How can a binder grip a surface where exposed hydrophobic side chains, charged groups and free backbone hydrogen-bonding sites lie side by side? That is the problem posed by a patch of strands and loops on the DUF3060 domain-containing protein from Streptomyces tanashiensis, approached here with a nanobody. All structures and outcomes below are computational predictions, untested by experiment.

Target sequence: MAVDASRLTHTCAAADSVKVTAESAKVTLLGACASVVVEGLNNRLWVTATKVLEFTLFSEDNVAFCRSFPDDVTVMGLRNLPIACRER

Starting nanobody: EVQVVESGGGLVQPGGSLRLSCAASGFTLDSVRRNIGWYRQAPGNQHERVAIIGGDGSTGYPDSVKGRFTISRDNAKNTGYLQMNSLKSEDTAVYYCATWETVKYRPPPEYWGQGTQVTVSS

The two are predicted to dock like this:
Amino acid sequence: MAVDASRLTHTCAAADSVKVTAESAKVTLLGACASVVVEGLNNRLWVTATKVLEFTLFSEDNVAFCRSFPDDVTVMGLRNLPIACRER
Amino acid sequence: EVQVVESGGGLVQPGGSLRLSCAASGFTLDSVRRNIGWYRQAPGNQHERVAIIGGDGSTGYPDSVKGRFTISRDNAKNTGYLQMNSLKSEDTAVYYCATWETVKYRPPPEYWGQGTQVTVSS
Repeated sequence: MAVDASRLTHTCAAADSVKVTAESAKVTLLGACASVVVEGLNNRLWVTATKVLEFTLFSEDNVAFCRSFPDDVTVMGLRNLPIACRER
Repeated sequence: EVQVVESGGGLVQPGGSLRLSCAASGFTLDSVRRNIGWYRQAPGNQHERVAIIGGDGSTGYPDSVKGRFTISRDNAKNTGYLQMNSLKSEDTAVYYCATWETVKYRPPPEYWGQGTQVTVSS
């Protein structure tokens, strides 16, 4: 059986908090979220805007692409890679 | 130099117990940002997380070991532990201790031990 990568799209309102617990999913977050918390494994996330981006202790091997800079990015778990999520 | 060294592996029969130790040197484990994980790799290159403990004491386990394995840390002795009970042949692997800090904006540096062999066989 081939493992099918889930594709999820969510449009945030300004107060939305999103928690990603999936495995091997491709997640697109449109709009501006209040927070995005990644707890799952091997996910790929495209984040338009969020104030807070957190990779929890239990998360591993996730990649998040930020279109705009969060106010705060915390990386607790191993091999979680926030790309373009901070000012150079 | 930051270093961790595993010990406590060996040969046990199914149903037996082992306690693995992860001795840290060159840094202190006594930090709310310092995390410890135990990972295992069986022949055939199967890398699996079996326990994780954060600096705040929070813990996590996969279903394959939940209820049988317990991770702990003794910050005064600068040592992490993995108590493994009710061992099965499927638990046979090289066990690695890893440590890292919670960081902002980028993945943290990882420090890995050289591993200790655990063999569960009749």

Residues are numbered sequentially along each chain, not by an antibody scheme. Each variant is made from and compared with the template, the best design so far, which is initially the starting nanobody.

What does K104V/R106L do to the binder's CDR3? Lys104 forms a salt bridge with target Asp72 and hydrogen-bonds to and rests against target Thr74, while Arg106 only grazes target Val75 and Pro82.

Result: Predicted binding is reduced. Val104 just brushes target Val73, Leu106 finds no lasting partner, and binder Tyr105 loses its hydrogen bonds. Losing the lysine's polar contacts is a likely cause, though neither mutation is tested alone.

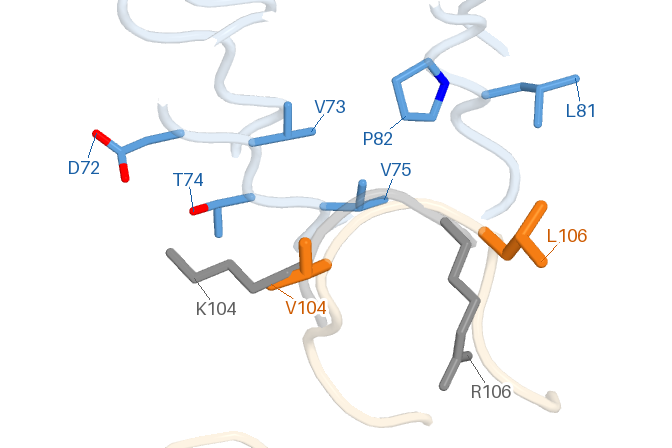
K104V/R106L near target Asp72, Thr74 and Pro82, with old side chains gray, new ones orange and target residues blue. Throughout, dashed lines are the polar contacts of just the one model drawn; the text follows the consensus of the predictions, so the two can differ.

How does T59G/Y105A fare? In CDR2, Thr59 lightly touches target Phe58. Binder Tyr105 hydrogen-bonds to the backbone of target Asp71, pairs its main chain with target Val73, and lies against Val73 and Arg86.

Result: The modelled interaction gets weaker. Ala105 retains only the contact with target Arg86, suggesting that a methyl group is too small to replace the ring.

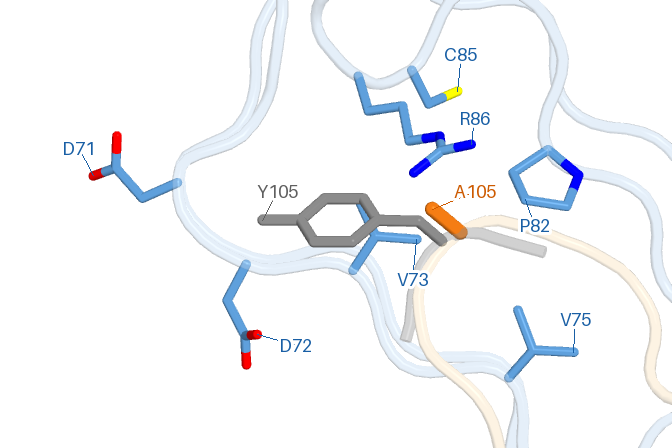
Y105A beside target Asp71, Val73 and Arg86.

What about T59V/Y105H, which replaces the same threonine near target Phe58 and the same tyrosine against target Asp71, Val73 and Arg86?

Result: This pair is computed to be unfavorable. Val59 remains at the margin, while His105 leans on target Val73 and Arg86 without the tyrosine's hydrogen bonds, which may explain the loss.

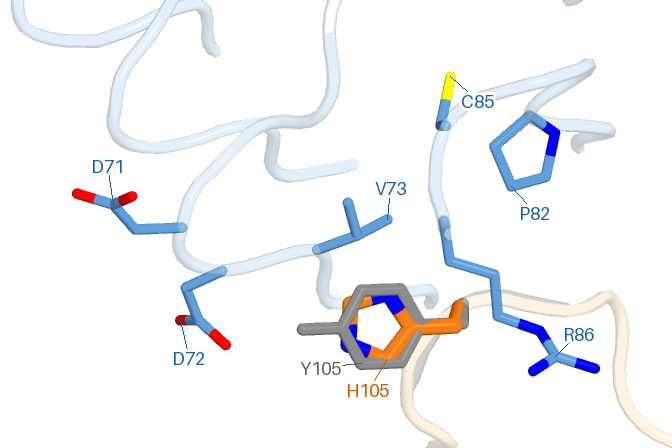
Y105H with target Asp71, Val73 and Arg86.

What happens with Y105H alone, exchanging only the ring that meets target Asp71, Val73 and Arg86?

Result: The mutation is expected to reduce affinity by itself. His105 keeps the main-chain bond to target Val73 and touches Asp72, Val73 and Arg86, but the Asp71 bond disappears. Histidine probably cannot reach as far as tyrosine's hydroxyl.

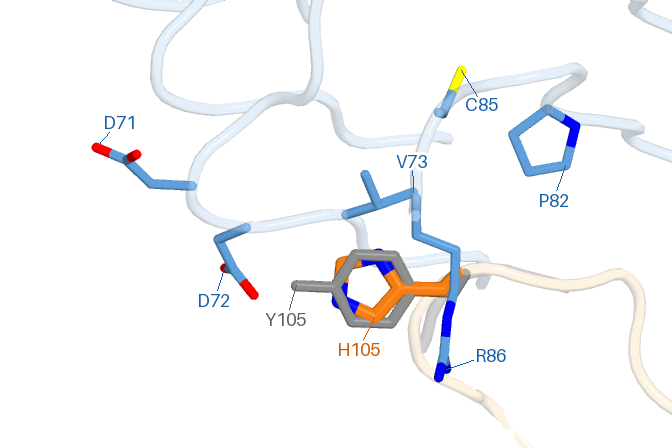
Y105H among target Asp71, Asp72, Val73 and Arg86.

What follows from N35Y, which enlarges a CDR1 asparagine resting against target Leu57?

Result: It is predicted to be strongly deleterious. The nanobody can no longer be placed reliably, so the new contacts are unknown. The ring may be too bulky for this space.

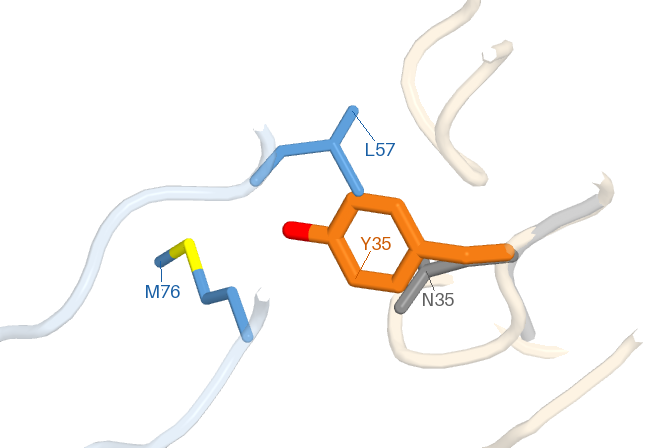
N35Y overlaid on the template's pose, near target Leu57 and Met76.

How does Y105R behave, putting a positive charge where the binder's tyrosine meets target Asp71, Val73 and Arg86?

Result: Predicted binding is greatly reduced. Arg105 lies against target Arg86, and binder Lys104 no longer nestles against target Thr74. Repulsion between the arginines probably compounds the loss of the tyrosine.

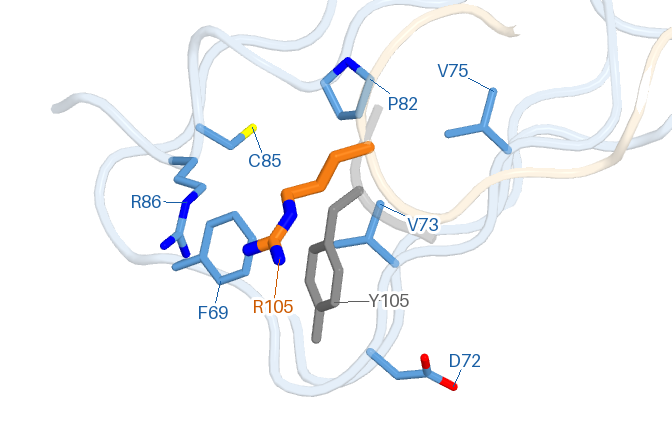
Y105R next to target Val73 and Arg86.

What is the effect of W100V? This CDR3 tryptophan hydrogen-bonds to the backbone of target Met76 and presses against Leu78.

Result: The modelled interaction gets much weaker, with no dependable binding geometry. Valine lacks both the indole's hydrogen-bond donor and its broad surface, and either could matter.

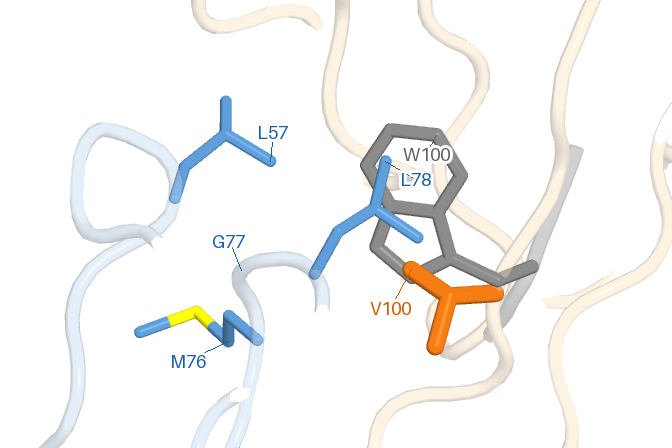
W100V near target Met76, Gly77 and Leu78.

What if W100D/Y105D makes both aromatic positions acidic, replacing the tryptophan at target Met76 and Leu78 and the tyrosine at target Asp71, Val73 and Arg86?

Result: The combination is computed to be highly unfavorable, and the complex becomes uncertain. Short, charged aspartates are costly to strip of water and probably suit these partly hydrophobic surfaces poorly.

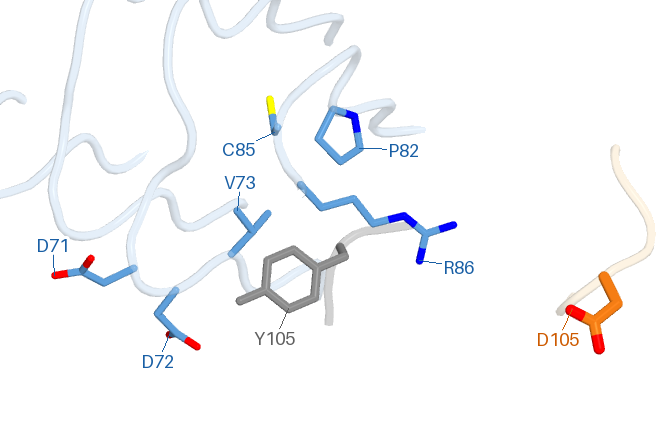
Y105D overlaid on the template's pose, near target Asp71, Val73 and Arg86.

How does W100L compare, with leucine replacing the indole that contacts target Met76 and Leu78?

Result: Predicted binding is reduced. Leu100 sits against target Gly77 and Leu78 but cannot hydrogen-bond to Met76 through its side chain. The penalty is milder than with valine, plausibly because leucine preserves more hydrophobic contact.

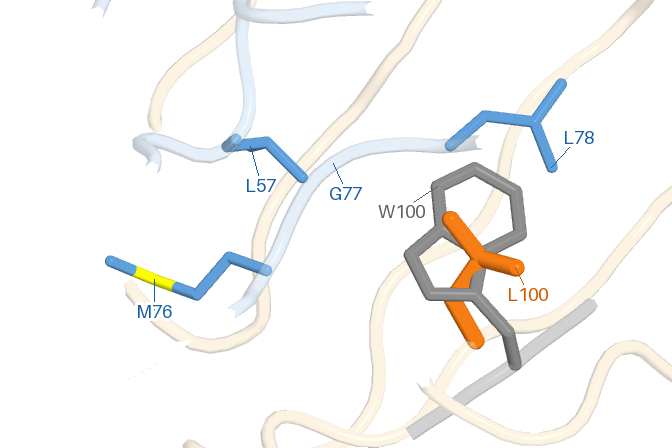
W100L beside target Met76, Gly77 and Leu78.

What comes of Y105E, placing a negative charge where the tyrosine touches target Asp71, Val73 and Arg86?

Result: It is predicted to be deleterious. Glu105 contacts target Phe69 instead and forms no salt bridge with Arg86. Opposite charge apparently does not substitute for the tyrosine's fit.

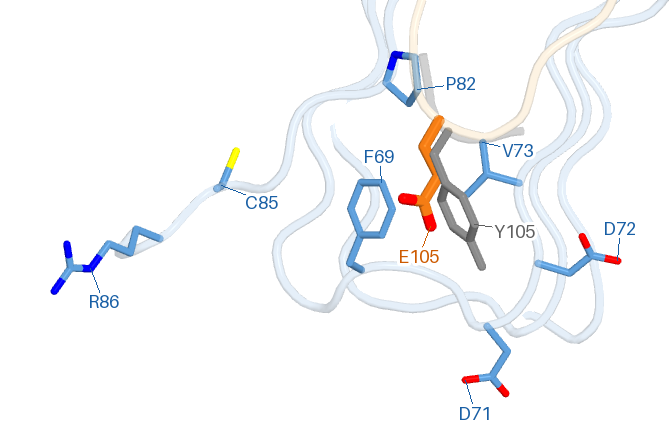
Y105E with target Phe69, Asp71 and Arg86.

What does I53P/E101R change? Ile53 in CDR2 skims target Leu57, and Glu101 in CDR3 skims target Val75.

Result: The pair is expected to reduce affinity sharply, and no trustworthy arrangement emerges. Such faint original contacts do not explain this. Proline might distort the binder's backbone, or the charge reversal might disturb CDR3.

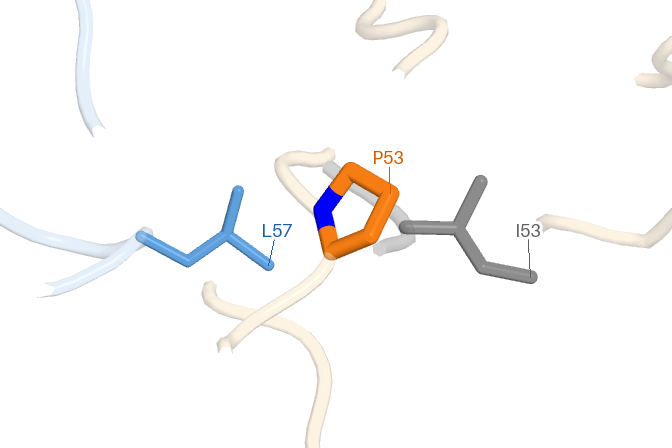
I53P overlaid on the template's pose, near target Leu57.

What about T28S, which removes a methyl group from a CDR1 residue with no persistent target contact?

Result: Predicted binding is improved, and T28S is carried into the template. Ser28 also stays clear of the target, so the contacts offer no explanation.

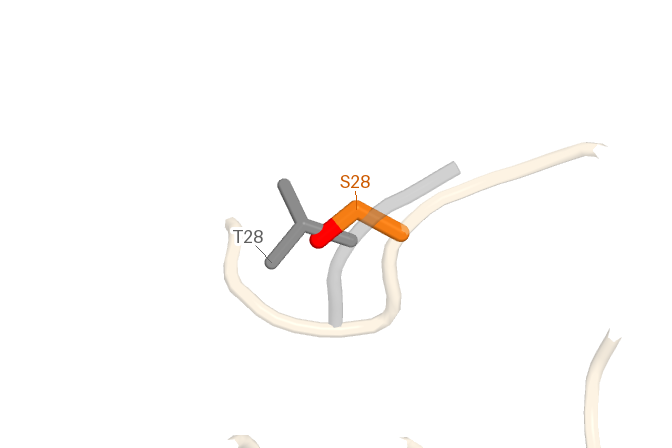
T28S, with no target residue close enough to draw.

How does G60R/E110L perform? Binder Gly60 in CDR2 grazes target Phe58, and Glu110 in CDR3 rests on target Leu78.

Result: The modelled interaction gets weaker. Yet Arg60 gains a salt bridge to target Glu39 and closer contact with Phe58, while Leu110 still touches target Leu78. The contacts do not account for the decline, a reminder that an added salt bridge guarantees nothing.

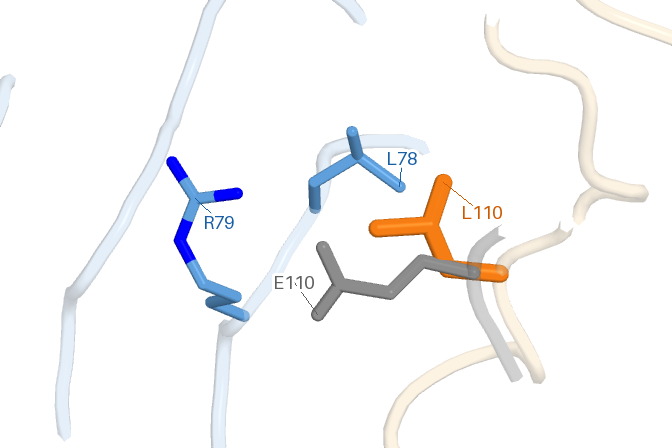
E110L beside target Leu78 and Arg79.

What happens with Y105L/P107N, replacing the tyrosine at target Asp71, Val73 and Arg86 along with a CDR3 proline that lies on target Leu81?

Result: This variant is computed to be very unfavorable, and its position on the target is unresolved. Leucine lacks the tyrosine's hydroxyl and asparagine may loosen the loop, but their effects cannot be separated.

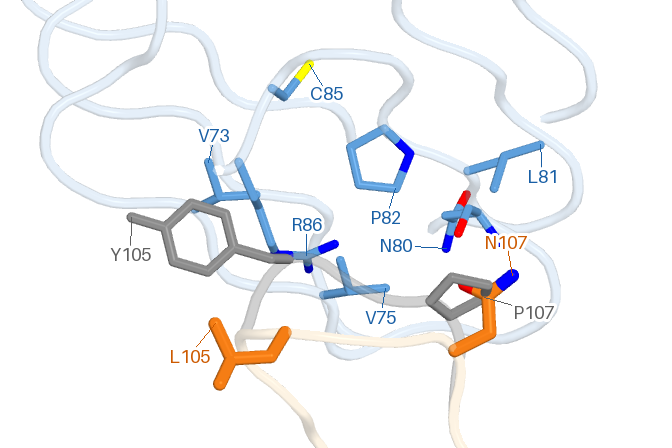
Y105L/P107N near target Val73, Leu81 and Arg86.

What does G54Y/Y105H bring? Gly54 in CDR2 sits at the edge of target Leu57, while Tyr105 engages target Asp71, Val73 and Arg86.

Result: Predicted binding is severely reduced, leaving no reliable docking. Y105H alone costs less on the earlier template, so a ring in place of glycine may add crowding or backbone strain.

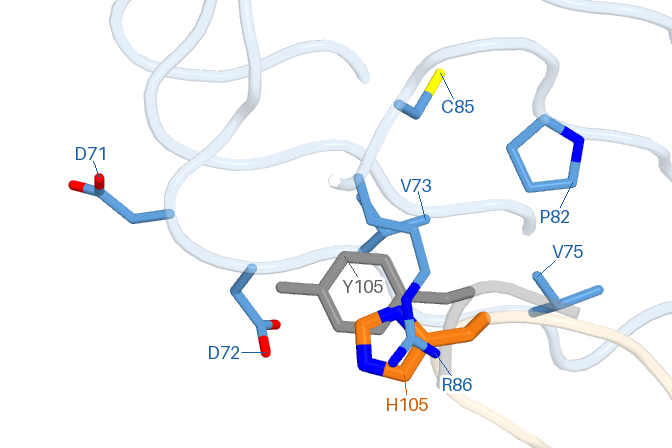
Y105H overlaid on the template's pose, near target Asp71, Val73 and Arg86.

How does T102V/K104I affect CDR3? Thr102 rests against target Met76, and Lys104 makes a salt bridge with target Asp72 and a hydrogen bond to Thr74.

Result: Together they are predicted to be strongly deleterious. Val102 keeps the contact with target Met76, but Ile104 merely brushes target Val73. As in the variant carrying K104V, losing the lysine's polar partners is a plausible cause, though it is not isolated.

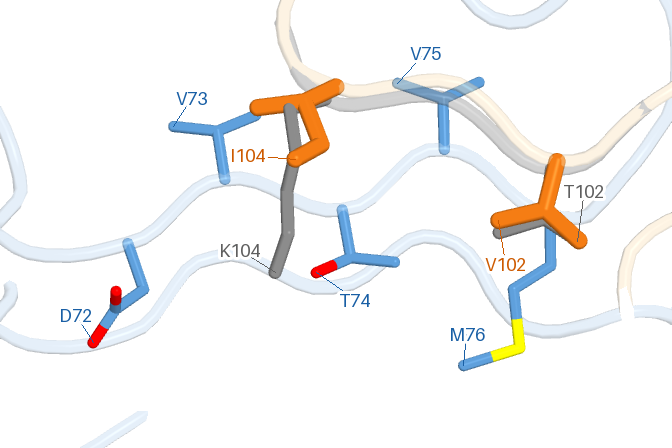
T102V/K104I alongside target Asp72, Thr74 and Met76.

What is the effect of V103Y/P107R? Binder Val103 pairs its backbone with target Val75, and Pro107 touches target Leu81.

Result: The pair is expected to enhance affinity, and both mutations join T28S in the template. Tyr103 keeps the backbone bond and also leans on target Val75, while Arg107 has no stable partner. Binder Trp100 adds contact with target Gly77, and binder Lys104 and Tyr105 gain backbone hydrogen bonds to target Arg86, although Tyr105 lets go of target Asp71 and Val73. The loop seems to resettle, and neither mutation can be credited alone.

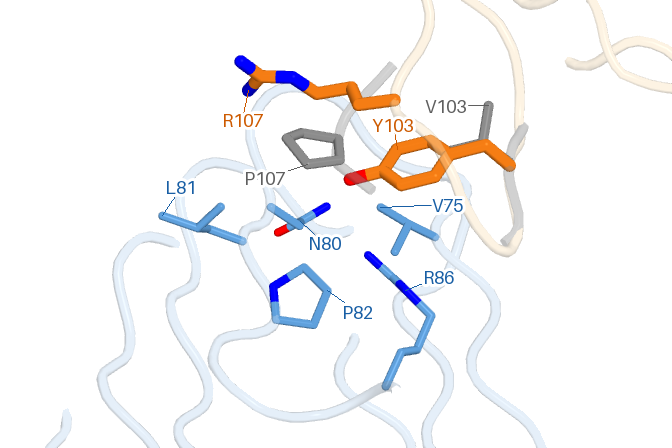
V103Y/P107R near target Val75, Leu81 and Arg86.

What follows from Y103V/P108S? It restores valine where Tyr103 bonds to and lies against target Val75, and replaces a CDR3 proline that has no lasting target contact.

Result: The modelled interaction gets stronger, and this variant becomes the template. Val103 keeps the backbone bond to target Val75, and Ser108 makes no consistent contact. The backbone bonds to target Arg86 go, but binder Lys104 settles against target Thr74, and binder Tyr105 regains its bond to target Asp71 and touches Asp72. The ring at 103 thus appears dispensable, and removing the proline may let the loop seat differently.

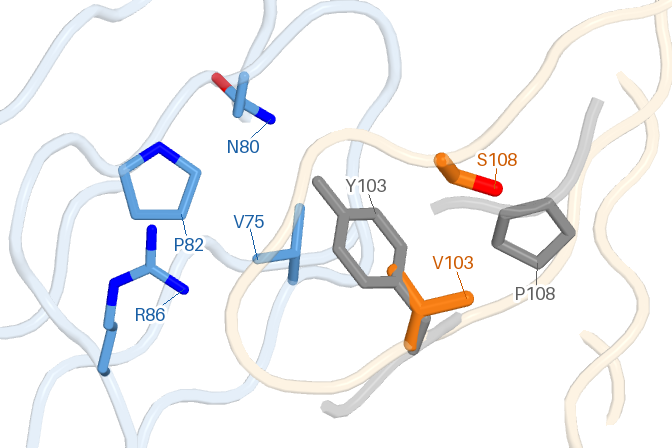
Y103V/P108S near target Val75, Pro82 and Arg86.

What does S31N/R33Y do in CDR1, where neither Ser31 nor Arg33 holds a contact with the target?

Result: Predicted binding is essentially unchanged, and the template stays as it is. Asn31 and Tyr33 likewise find no regular partner, consistent with positions outside the interface.

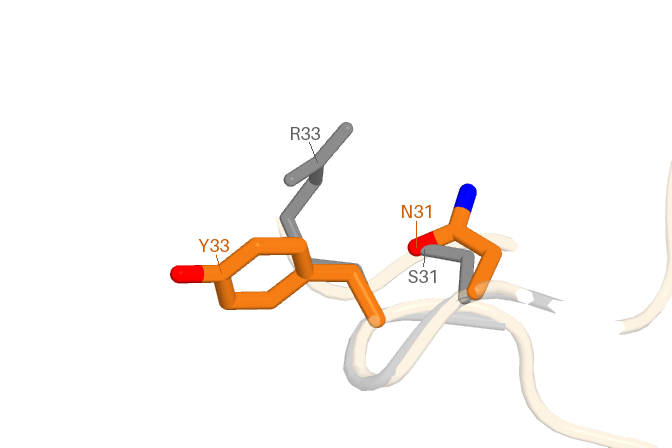
S31N/R33Y, with no target residue near enough to show.

The best design overall is T28S/P107R/P108S, whose predicted binding is greatly improved over the start and whose interface is modelled with confidence.

Final nanobody: EVQVVESGGGLVQPGGSLRLSCAASGFSLDSVRRNIGWYRQAPGNQHERVAIIGGDGSTGYPDSVKGRFTISRDNAKNTGYLQMNSLKSEDTAVYYCATWETVKYRRSPEYWGQGTQVTVSS

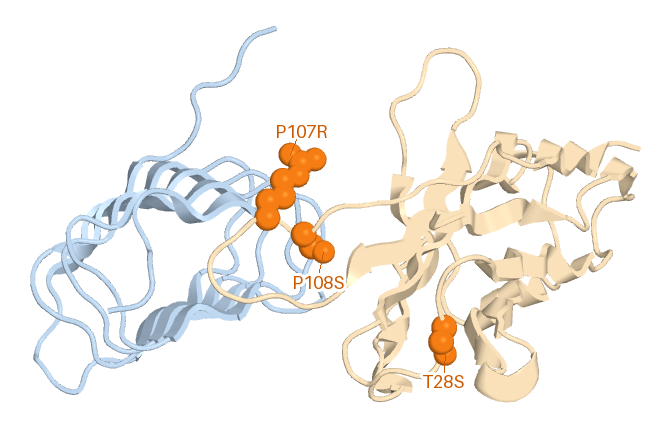
The final complex, with the target pale blue, the binder pale orange and side chains that differ from the start as orange spheres.

So what does this target want from a binder? The predictions favor a CDR3 that pairs its backbone with target Val73 and Val75 and presents side chains combining nonpolar surface with a polar group. Binder Trp100 covers target Gly77 and Leu78 and bonds to the Met76 backbone. Binder Lys104 supplies a long, positive side chain for target Asp72 and Thr74. Binder Tyr105 lays its ring against target Val73 and Arg86 while reaching the Asp71 backbone, and no variant replacing it does as well.

Around this core, binder Asn35 and Ile52 meet target Leu57, framework Tyr39 and Arg49 engage target Glu60, and framework Trp112 rests on target Leu78. In the final model, binder Arg107 touches target Arg79, with which binder Glu110 forms a salt bridge.

The predictions disfavor shrinking Trp100, adding a bulky ring at binder position 35, and placing a positive charge at 105 beside target Arg86. Variants with a hydrophobic residue at 104 also fare poorly. The computed gains come with the core side chains intact and with mutations at the periphery, at binder positions 28, 107 and 108, for reasons the contacts only partly reveal.